User: The target is a DUF427 domain-containing protein from Petrotogaceae.

Target sequence: MKKENVKDYPLPPKVEKVNKEVRIIFNEVEIARSSDAIRILQKNLLPVYYISKKDIKMQYLKKTERHTTCEYKGVADYFNIEVNGKTAENAAFYYPNPKKGFEGIENYISFYPAKMDACYVGNEKVDSKIGLFTGEWATSEVEIPERLKR

Starting binder: NIEEVVEFVEDFLDEKGYELTYEELVNELAKLVKEKFGIEVDLDEVKEDVESLSEFKVRILDVFEEIEKNQ

This is the structural model for those sequences.
């Protein structure tokens, strides 16, 4: 079985359409379900999946004041996810003003698998025990890099 | 708690990542984490074979992920 290797991913990062349905579950609610997802491939990193805002139940996402920076994508703004009294803090992010070359991600949001109850790519549940603080999505399509195996 | 440490680390890297070399970032961050949280970390390996600042940040966070897993 042929696996992707993160050493073969490009730099600068590549935006790629996802040919599988992506779903996000939090507190027993499917907060997102999309056949229009994208993923970003960056050399040496596991993919990060993003879901079009049109396919997200945005009433569950509450903007916070948290921001982080990426030299390629620009400044990320963050959301808490609040469902039926349960909150995951700073559990999703997006780039409202992406840098040149990344304009196509403006209306897409990524979720931290470690902060959700489940994230699916097709029928596969993402391994949420990997990429706890980085938001990388670990699936069987990609060889897990050595830095994440221990 | 480790989440507080991780947020401090991310904020430091966002503020200083364009101003300092990877060597300087590693050394200053290890010093500040020890001073603020009493945690000793070895970040020296992170500066090796890193091709971008965003990869550097991920590699730094991997160290804290490993610490969380071993507690």
């Amino acid at each position: 079985m042929k696996k992707e290797n993160v050493k073969d991913y490009p730099l600068p990062p590549k935006v790629e359409k996802v040919n599988k349905e992506v779903r996000i579950i939090f507190n027993e609610v499917e907060i997102a379900r999309s056949s229009d997802a994208i993923r970003i491939l960056q050399k040496n990193l596991l993919p990060v999946y993003y879901i079009s805002k049109k396919d997200i139940k945005m009433q569950y996402l509450k903007k916070t004041e948290r921001h982080t920076t990426c030299e390629y994508k620009g400044v990320a703004d963050y959301f808490n996810i609040e469902v039926n009294g349960k909150t995951a803090e700073n559990a999703a992010f997006y780039y409202p003003n992406p840098k040149k070359g990344f304009e196509g991600i403006e209306n897409y949001i990524s979720f931290y698998p470690a902060k959700m109850d489940a994230c699916y790519v097709g029928n596969e549940k993402v391994d949420s025990k990997i990429g706890l603080f980085t938001g990388e999505w670990a699936t069987s399509e990609v060889e897990i890099p050595e830095r994440l195996k221990r | 708690n480790i989440e507080e440490v991780v947020e401090f680390v991310e904020d430091f890297l966002d503020e200083k990542g364009y101003e300092l070399t990877y060597e300087e970032l590693v050394n200053e961050l290890a010093k500040l984490v020890k001073e603020k949280f009493g945690i000793e970390v070895d970040l020296d390996e992170v500066k090796e074979d890193v091709e971008s600042l965003s990869e550097f940040k991920v590699r730094i966070l991997d160290v804290f992920e490993e610490i969380e897993k071993n507690q």

Expert: All structures and outcomes here come from computation, with nothing measured experimentally.

User: The first step is Y18M/E55K. Binder Y18 hydrogen-bonds to the backbone of target E71, and binder E55 to target N44. What happens?

Expert: The modelled interaction gets much weaker. M18 has no steady contact, and K55 touches target N44 without the hydrogen bond. Binder E51 also loses its salt bridge to target K43, so lost polar pairing may be responsible.

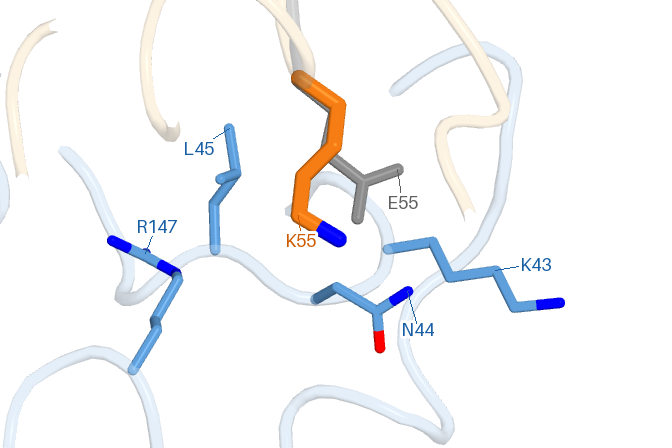
E55K, with the old side chain gray, the new one orange, and target K43, N44, L45 and R147 blue. These views use one predicted model apiece and draw its polar contacts as dashes; the discussion ignores those that don't recur across predictions.

User: Back on the starting design, what about L53D/E65Q? The L53 backbone bonds to target E71, and binder E65 to the backbone of target G131 and L132.

Expert: It ranks far lower. The binder cannot be placed reliably, leaving the cause open.

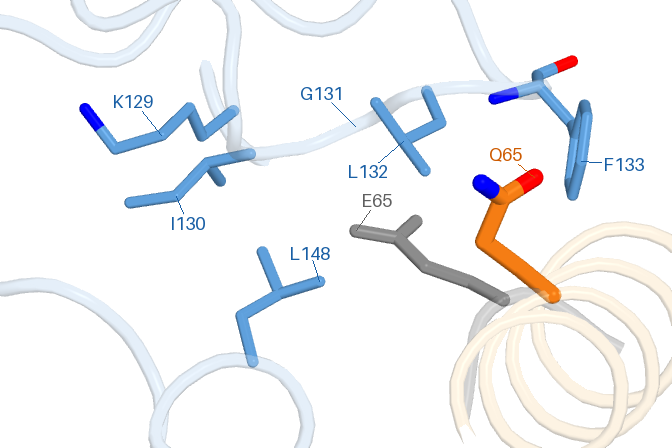
E65Q overlaid on the earlier pose, near target G131, L132 and F133.

User: And E7D/R59E/E68R? The original residues respectively touch target R66, graze R147 and lie against F133.

Expert: The combination is predicted to be strongly deleterious. D7 gains a salt bridge to target R66 and the other two keep their partners, so the contacts don't explain it.

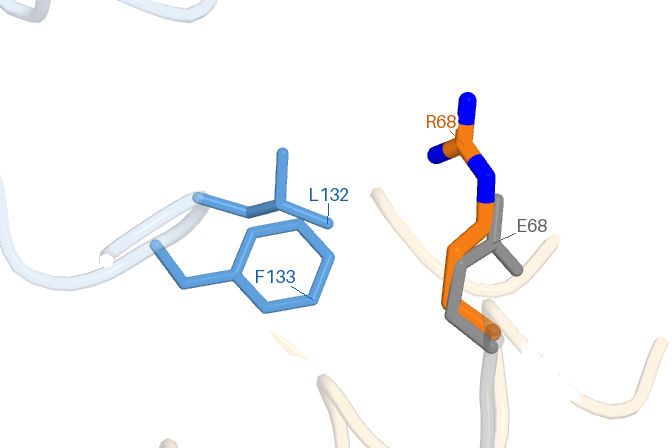
E68R beside target L132 and F133.

User: Next is E10D/E51R/E68D. E10 and E51 form salt bridges with target R66 and K43, while binder E68 rests on target F133.

Expert: It ranks far worse, with no dependable binding arrangement. Arginine might repel target K43, but its effect isn't isolated.

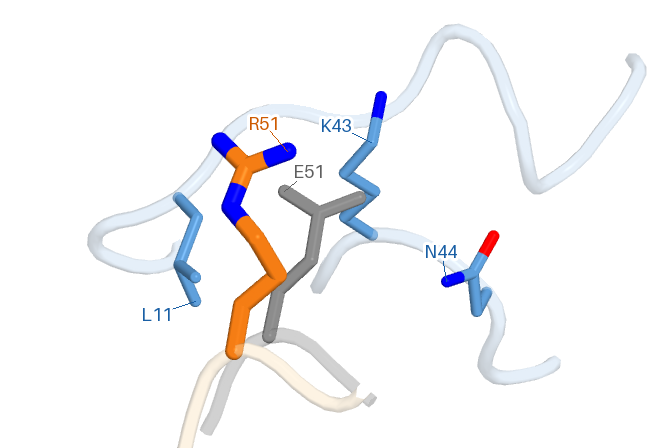
E51R near target L11, K43 and N44.

User: How does E10D/E55T/E65D fare? These glutamates contact target R66, N44 and the G131–F133 stretch, respectively.

Expert: The modelled interface deteriorates sharply, and the binder's position becomes uncertain. All three side chains are shorter and may fail to reach their partners.

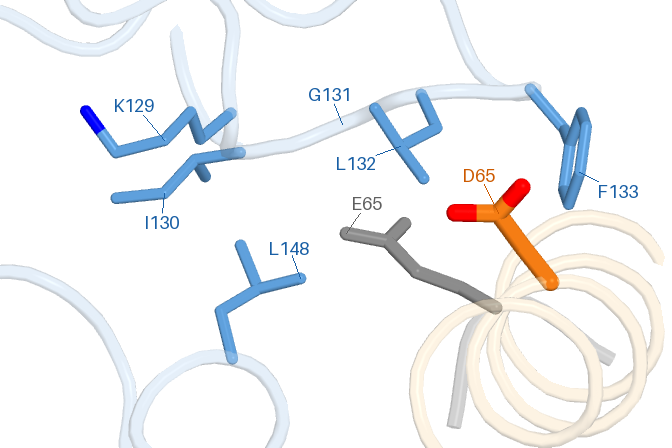
E65D overlaid on the earlier pose, near target G131, L132 and F133.

User: What about D11N/V58S? D11 pairs with target R66, and binder V58 sits against target L45 and T134.

Expert: This is predicted to be neutral and isn't kept. N11 loses the salt bridge and S58 only brushes its neighbours. New contacts from binder R59, D62 and F64 to target R147, L148 and F133 may compensate.

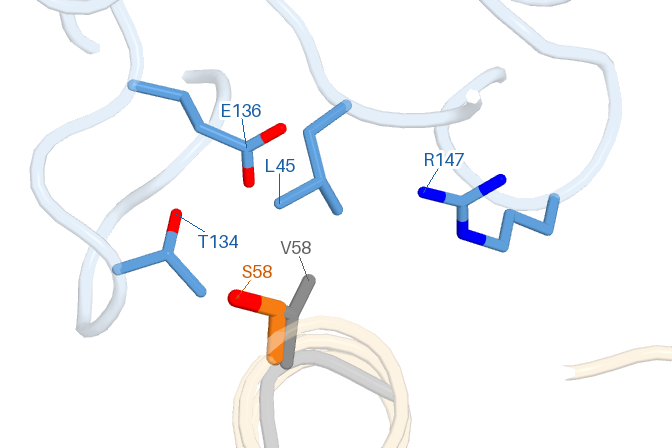
V58S among target L45, T134, E136 and R147.

User: And V6E/F12Y, in the first helix? V6 touches target F133, while binder F12 has no steady target partner.

Expert: The modelled interaction weakens greatly. E6 forms a salt bridge with target R66, while binder E10 and D11 lose theirs. The new acid may compete with them while sacrificing a nonpolar contact.

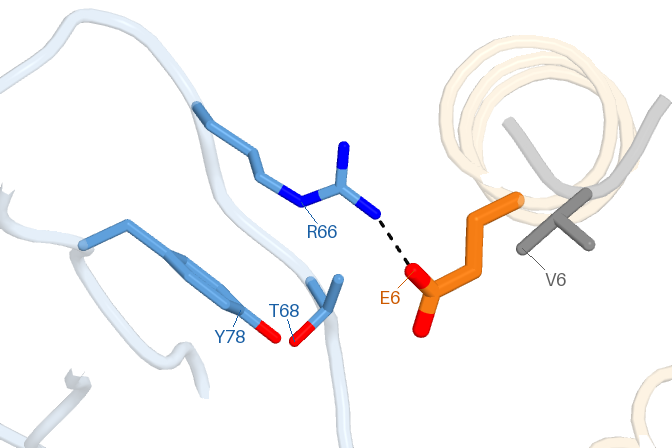
V6E near target R66, T68 and Y78, with the old binder overlaid on the new pose.

User: What does E51R/E55L do? These glutamates pair with target K43 and N44.

Expert: It ranks far lower and yields no trustworthy complex. Plausibly this polar target loop favors the acids over a positive charge and a leucine side chain that cannot hydrogen-bond.

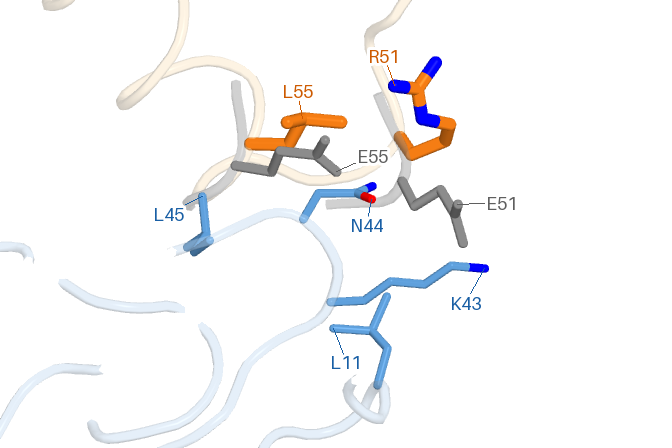
E51R/E55L overlaid on the earlier pose, near target K43, N44 and L45.

User: How about E7R/F64H? E7 lies against target R66, and binder F64 grazes target F133.

Expert: The modelled interface deteriorates badly. H64 touches target F133, but R7 has no steady contact, and binder D14 and Y18 lose their bonds to the target backbone. Repulsion from target R66 may shift the first helix.

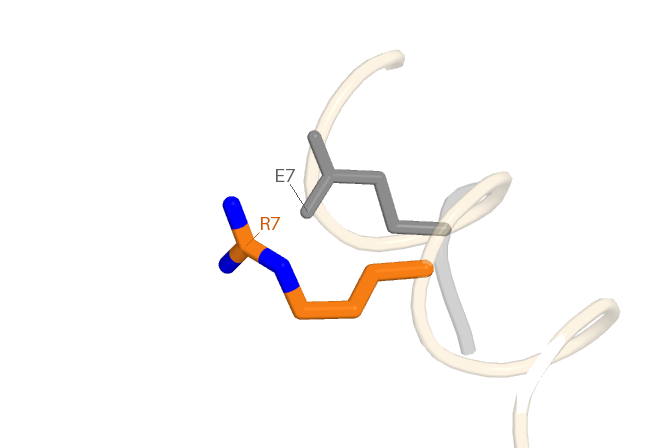
E7R, with the old binder overlaid on the new pose and no target residue close enough to draw.

User: Next is E7Y/S52T. E7 touches target R66; binder S52, in a loop, touches target L11 and Y72 and hydrogen-bonds to Q42.

Expert: This ranks better and becomes the working design. Y7 stays against target R66 and reaches N90 with a hydrogen bond, while binder E3 gains a salt bridge to target K115. T52 keeps the packing but loses the hydrogen bond. Tyrosine's reach or threonine's extra methyl could be helping.

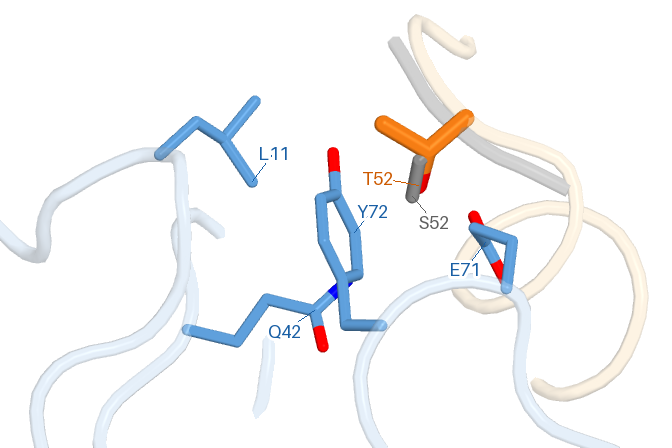
S52T among target L11, Q42, E71 and Y72.

User: From there, what about Y7H/D62P? Y7 contacts target R66 and N90; binder D62 pairs with target R147, close to the like-charged E136.

Expert: The pair is predicted to be highly deleterious. H7 no longer reaches target N90, and P62 trades the salt bridge for contact with target L148. Proline may also distort the third helix.

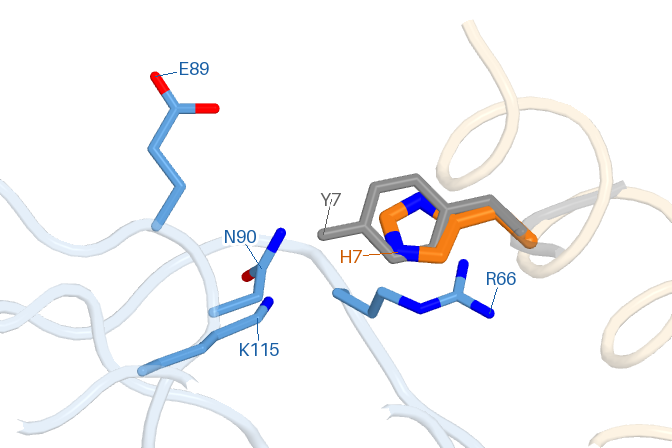
Y7H near target R66, E89, N90 and K115.

User: And E55Y/K57A/E66I? The originals bond to target N44, the T69 backbone and R150, respectively.

Expert: The modelled interaction gets far weaker. Y55 only skims target Q42, K43 and L45, while binder A57 and I66 make no steady contact. Losing those polar links together probably matters.

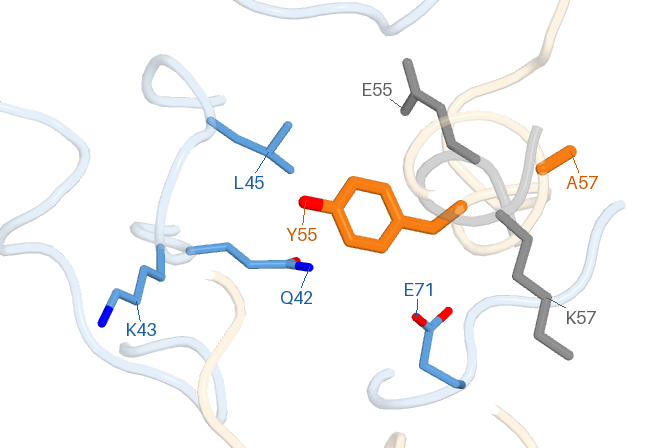
E55Y/K57A near target Q42, K43, L45 and E71, with the old binder overlaid on the new pose.

User: What of Y18M/E55L/E65P? These positions touch target E71, N44 and the G131–F133 stretch.

Expert: It ranks far worse, with no reliable placement. A proline within a helix and the loss of E55's hydrogen-bonding group are both plausible causes.

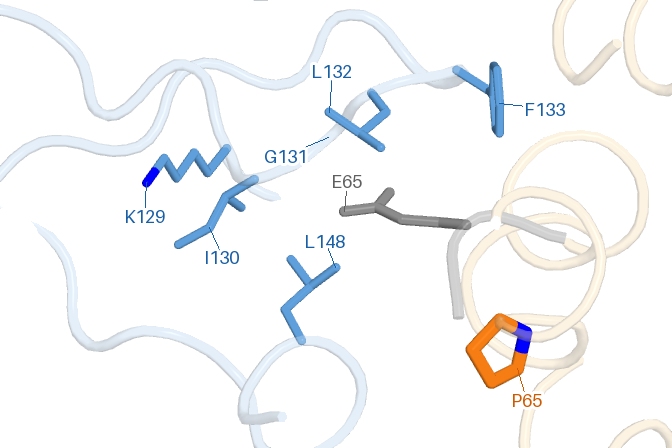
E65P overlaid on the earlier pose, near target G131, L132 and F133.

User: How does V58A/F64L/K69L fare? V58 touches target L45 and T134, and binder F64 touches target F133. Binder K69 contacts target L132 and bonds to the K129 backbone.

Expert: The modelled interface improves, making this the working design. A58 retains target L45, L64 retains target F133, and L69 lies against target L132 and R150. Leucines may suit this nonpolar patch, and alanine may let the helix settle closer, though no mutation is tested alone.

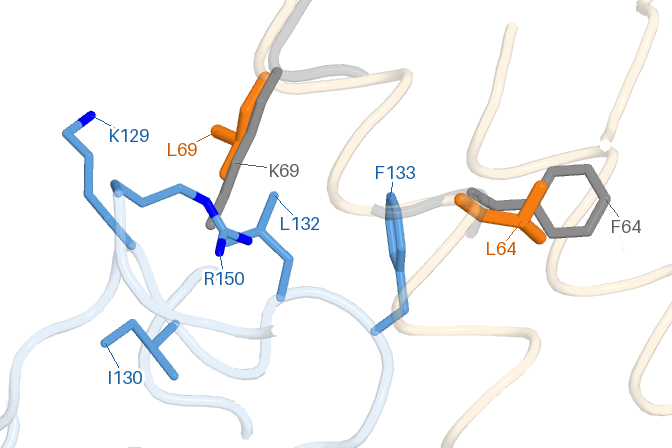
F64L/K69L beside target K129, I130, L132, F133 and R150.

User: Building on that, what about E10K/D62N? These acids form salt bridges with target R66 and R147.

Expert: It ranks lower. K10 hydrogen-bonds to target Y112 and the F133 backbone, and binder N62 to target R147. These bonds apparently don't make up for the lost salt bridges.

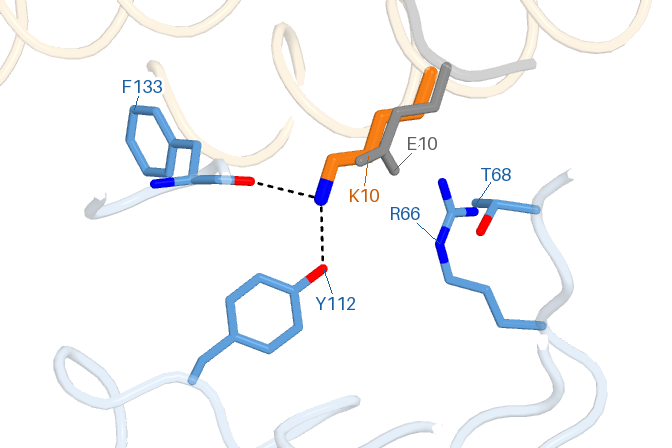
E10K among target R66, T68, Y112 and F133.

User: And Y7L/E51G/L61A? Y7 contacts target R66 and N90, binder E51 pairs with target K43, and binder L61 rests on target F133 and T134.

Expert: The modelled interaction gets weaker. L7 keeps target R66 but loses N90, while binder G51 has no steady contact and A61 hardly reaches its partners. Any of these losses could contribute.

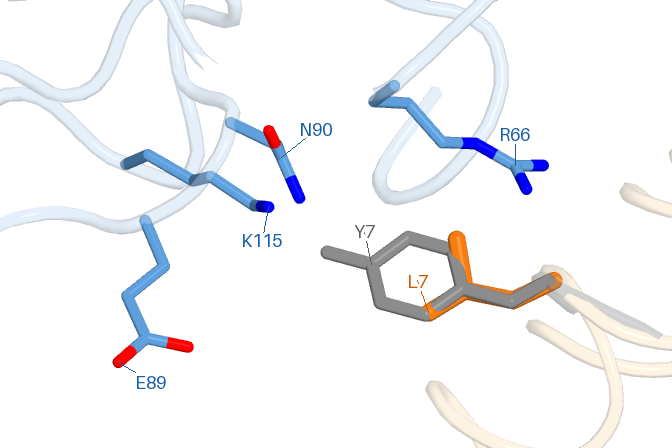
Y7L near target R66, E89, N90 and K115.

User: What about Y18K/D62S/E68Y? The originals respectively graze target E71, pair with R147 and touch F133.

Expert: It ranks about the same, so the working design stays. K18 has no steady partner, S62 hydrogen-bonds to target R147, and Y68 covers target L132 and F133. Broader packing may offset the lost salt bridge.

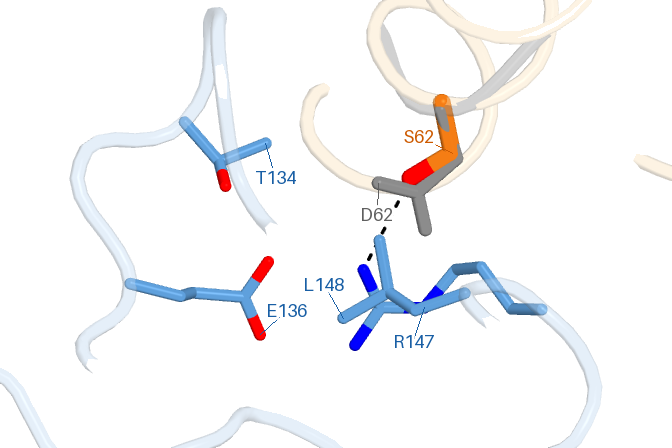
D62S near target T134, E136, R147 and L148.

User: And E3Q/D62S/E68Y? E3 and D62 form salt bridges with target K115 and R147, and binder E68 touches target F133.

Expert: This is predicted to be neutral too, and isn't kept. S62 and Y68 make the same contacts as in the previous step, while Q3 only brushes target K115 and F133, suggesting that its salt bridge is dispensable here.

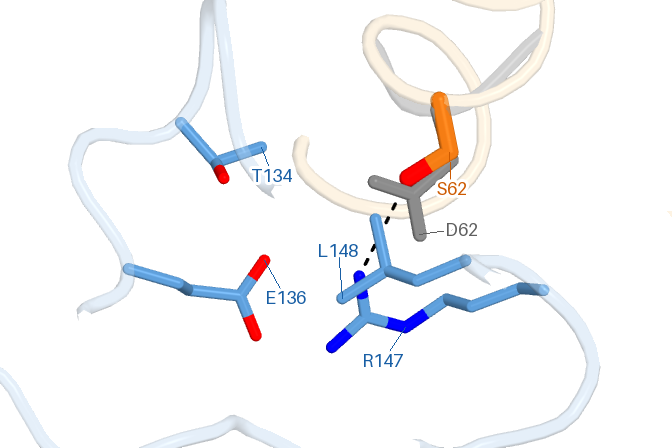
D62S beside target E136, R147 and L148.

User: Which design ranks highest overall, and what does this target want?

Expert: The design carrying E7Y/S52T/V58A/F64L/K69L ranks far higher than the start, with a confidently predicted interface.

Its sequence: NIEEVVYFVEDFLDEKGYELTYEELVNELAKLVKEKFGIEVDLDEVKEDVETLSEFKARILDVLEEIELNQ

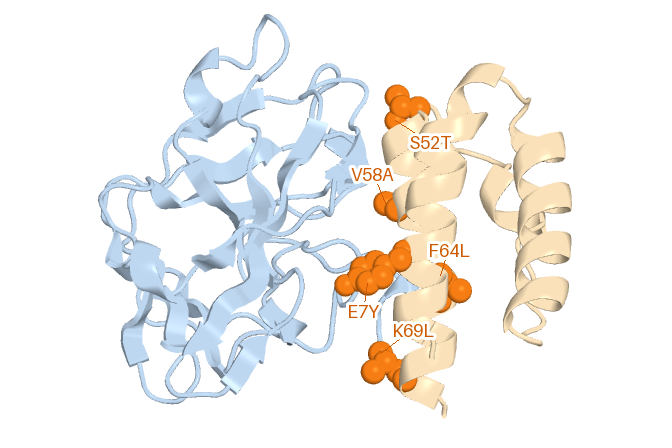
The final complex, with the target pale blue, the binder pale orange and mutated side chains as orange spheres.

The predictions favor nonpolar packing around target L132 and F133, supplied by binder I2, V6, L61, L64 and L69. They also favor acids at binder positions 10 and 51, facing target R66 and K43, and glutamates at 55 and 65, bonding to target N44 and the G131–L132 backbone. Binder Y7 spans target R66 and N90, while compact T52 and A58 fit against target L11 and L45. Binder D14, L53 and S54 add hydrogen bonds to target T69 and E71.

The salt bridges from binder positions 3, 11 and 62 appear more negotiable. The predictions argue against replacing E55 or E65, putting proline in the third helix, or placing positive charges opposite target R66 and K43. Because every step combines mutations, these preferences for individual positions remain inferences.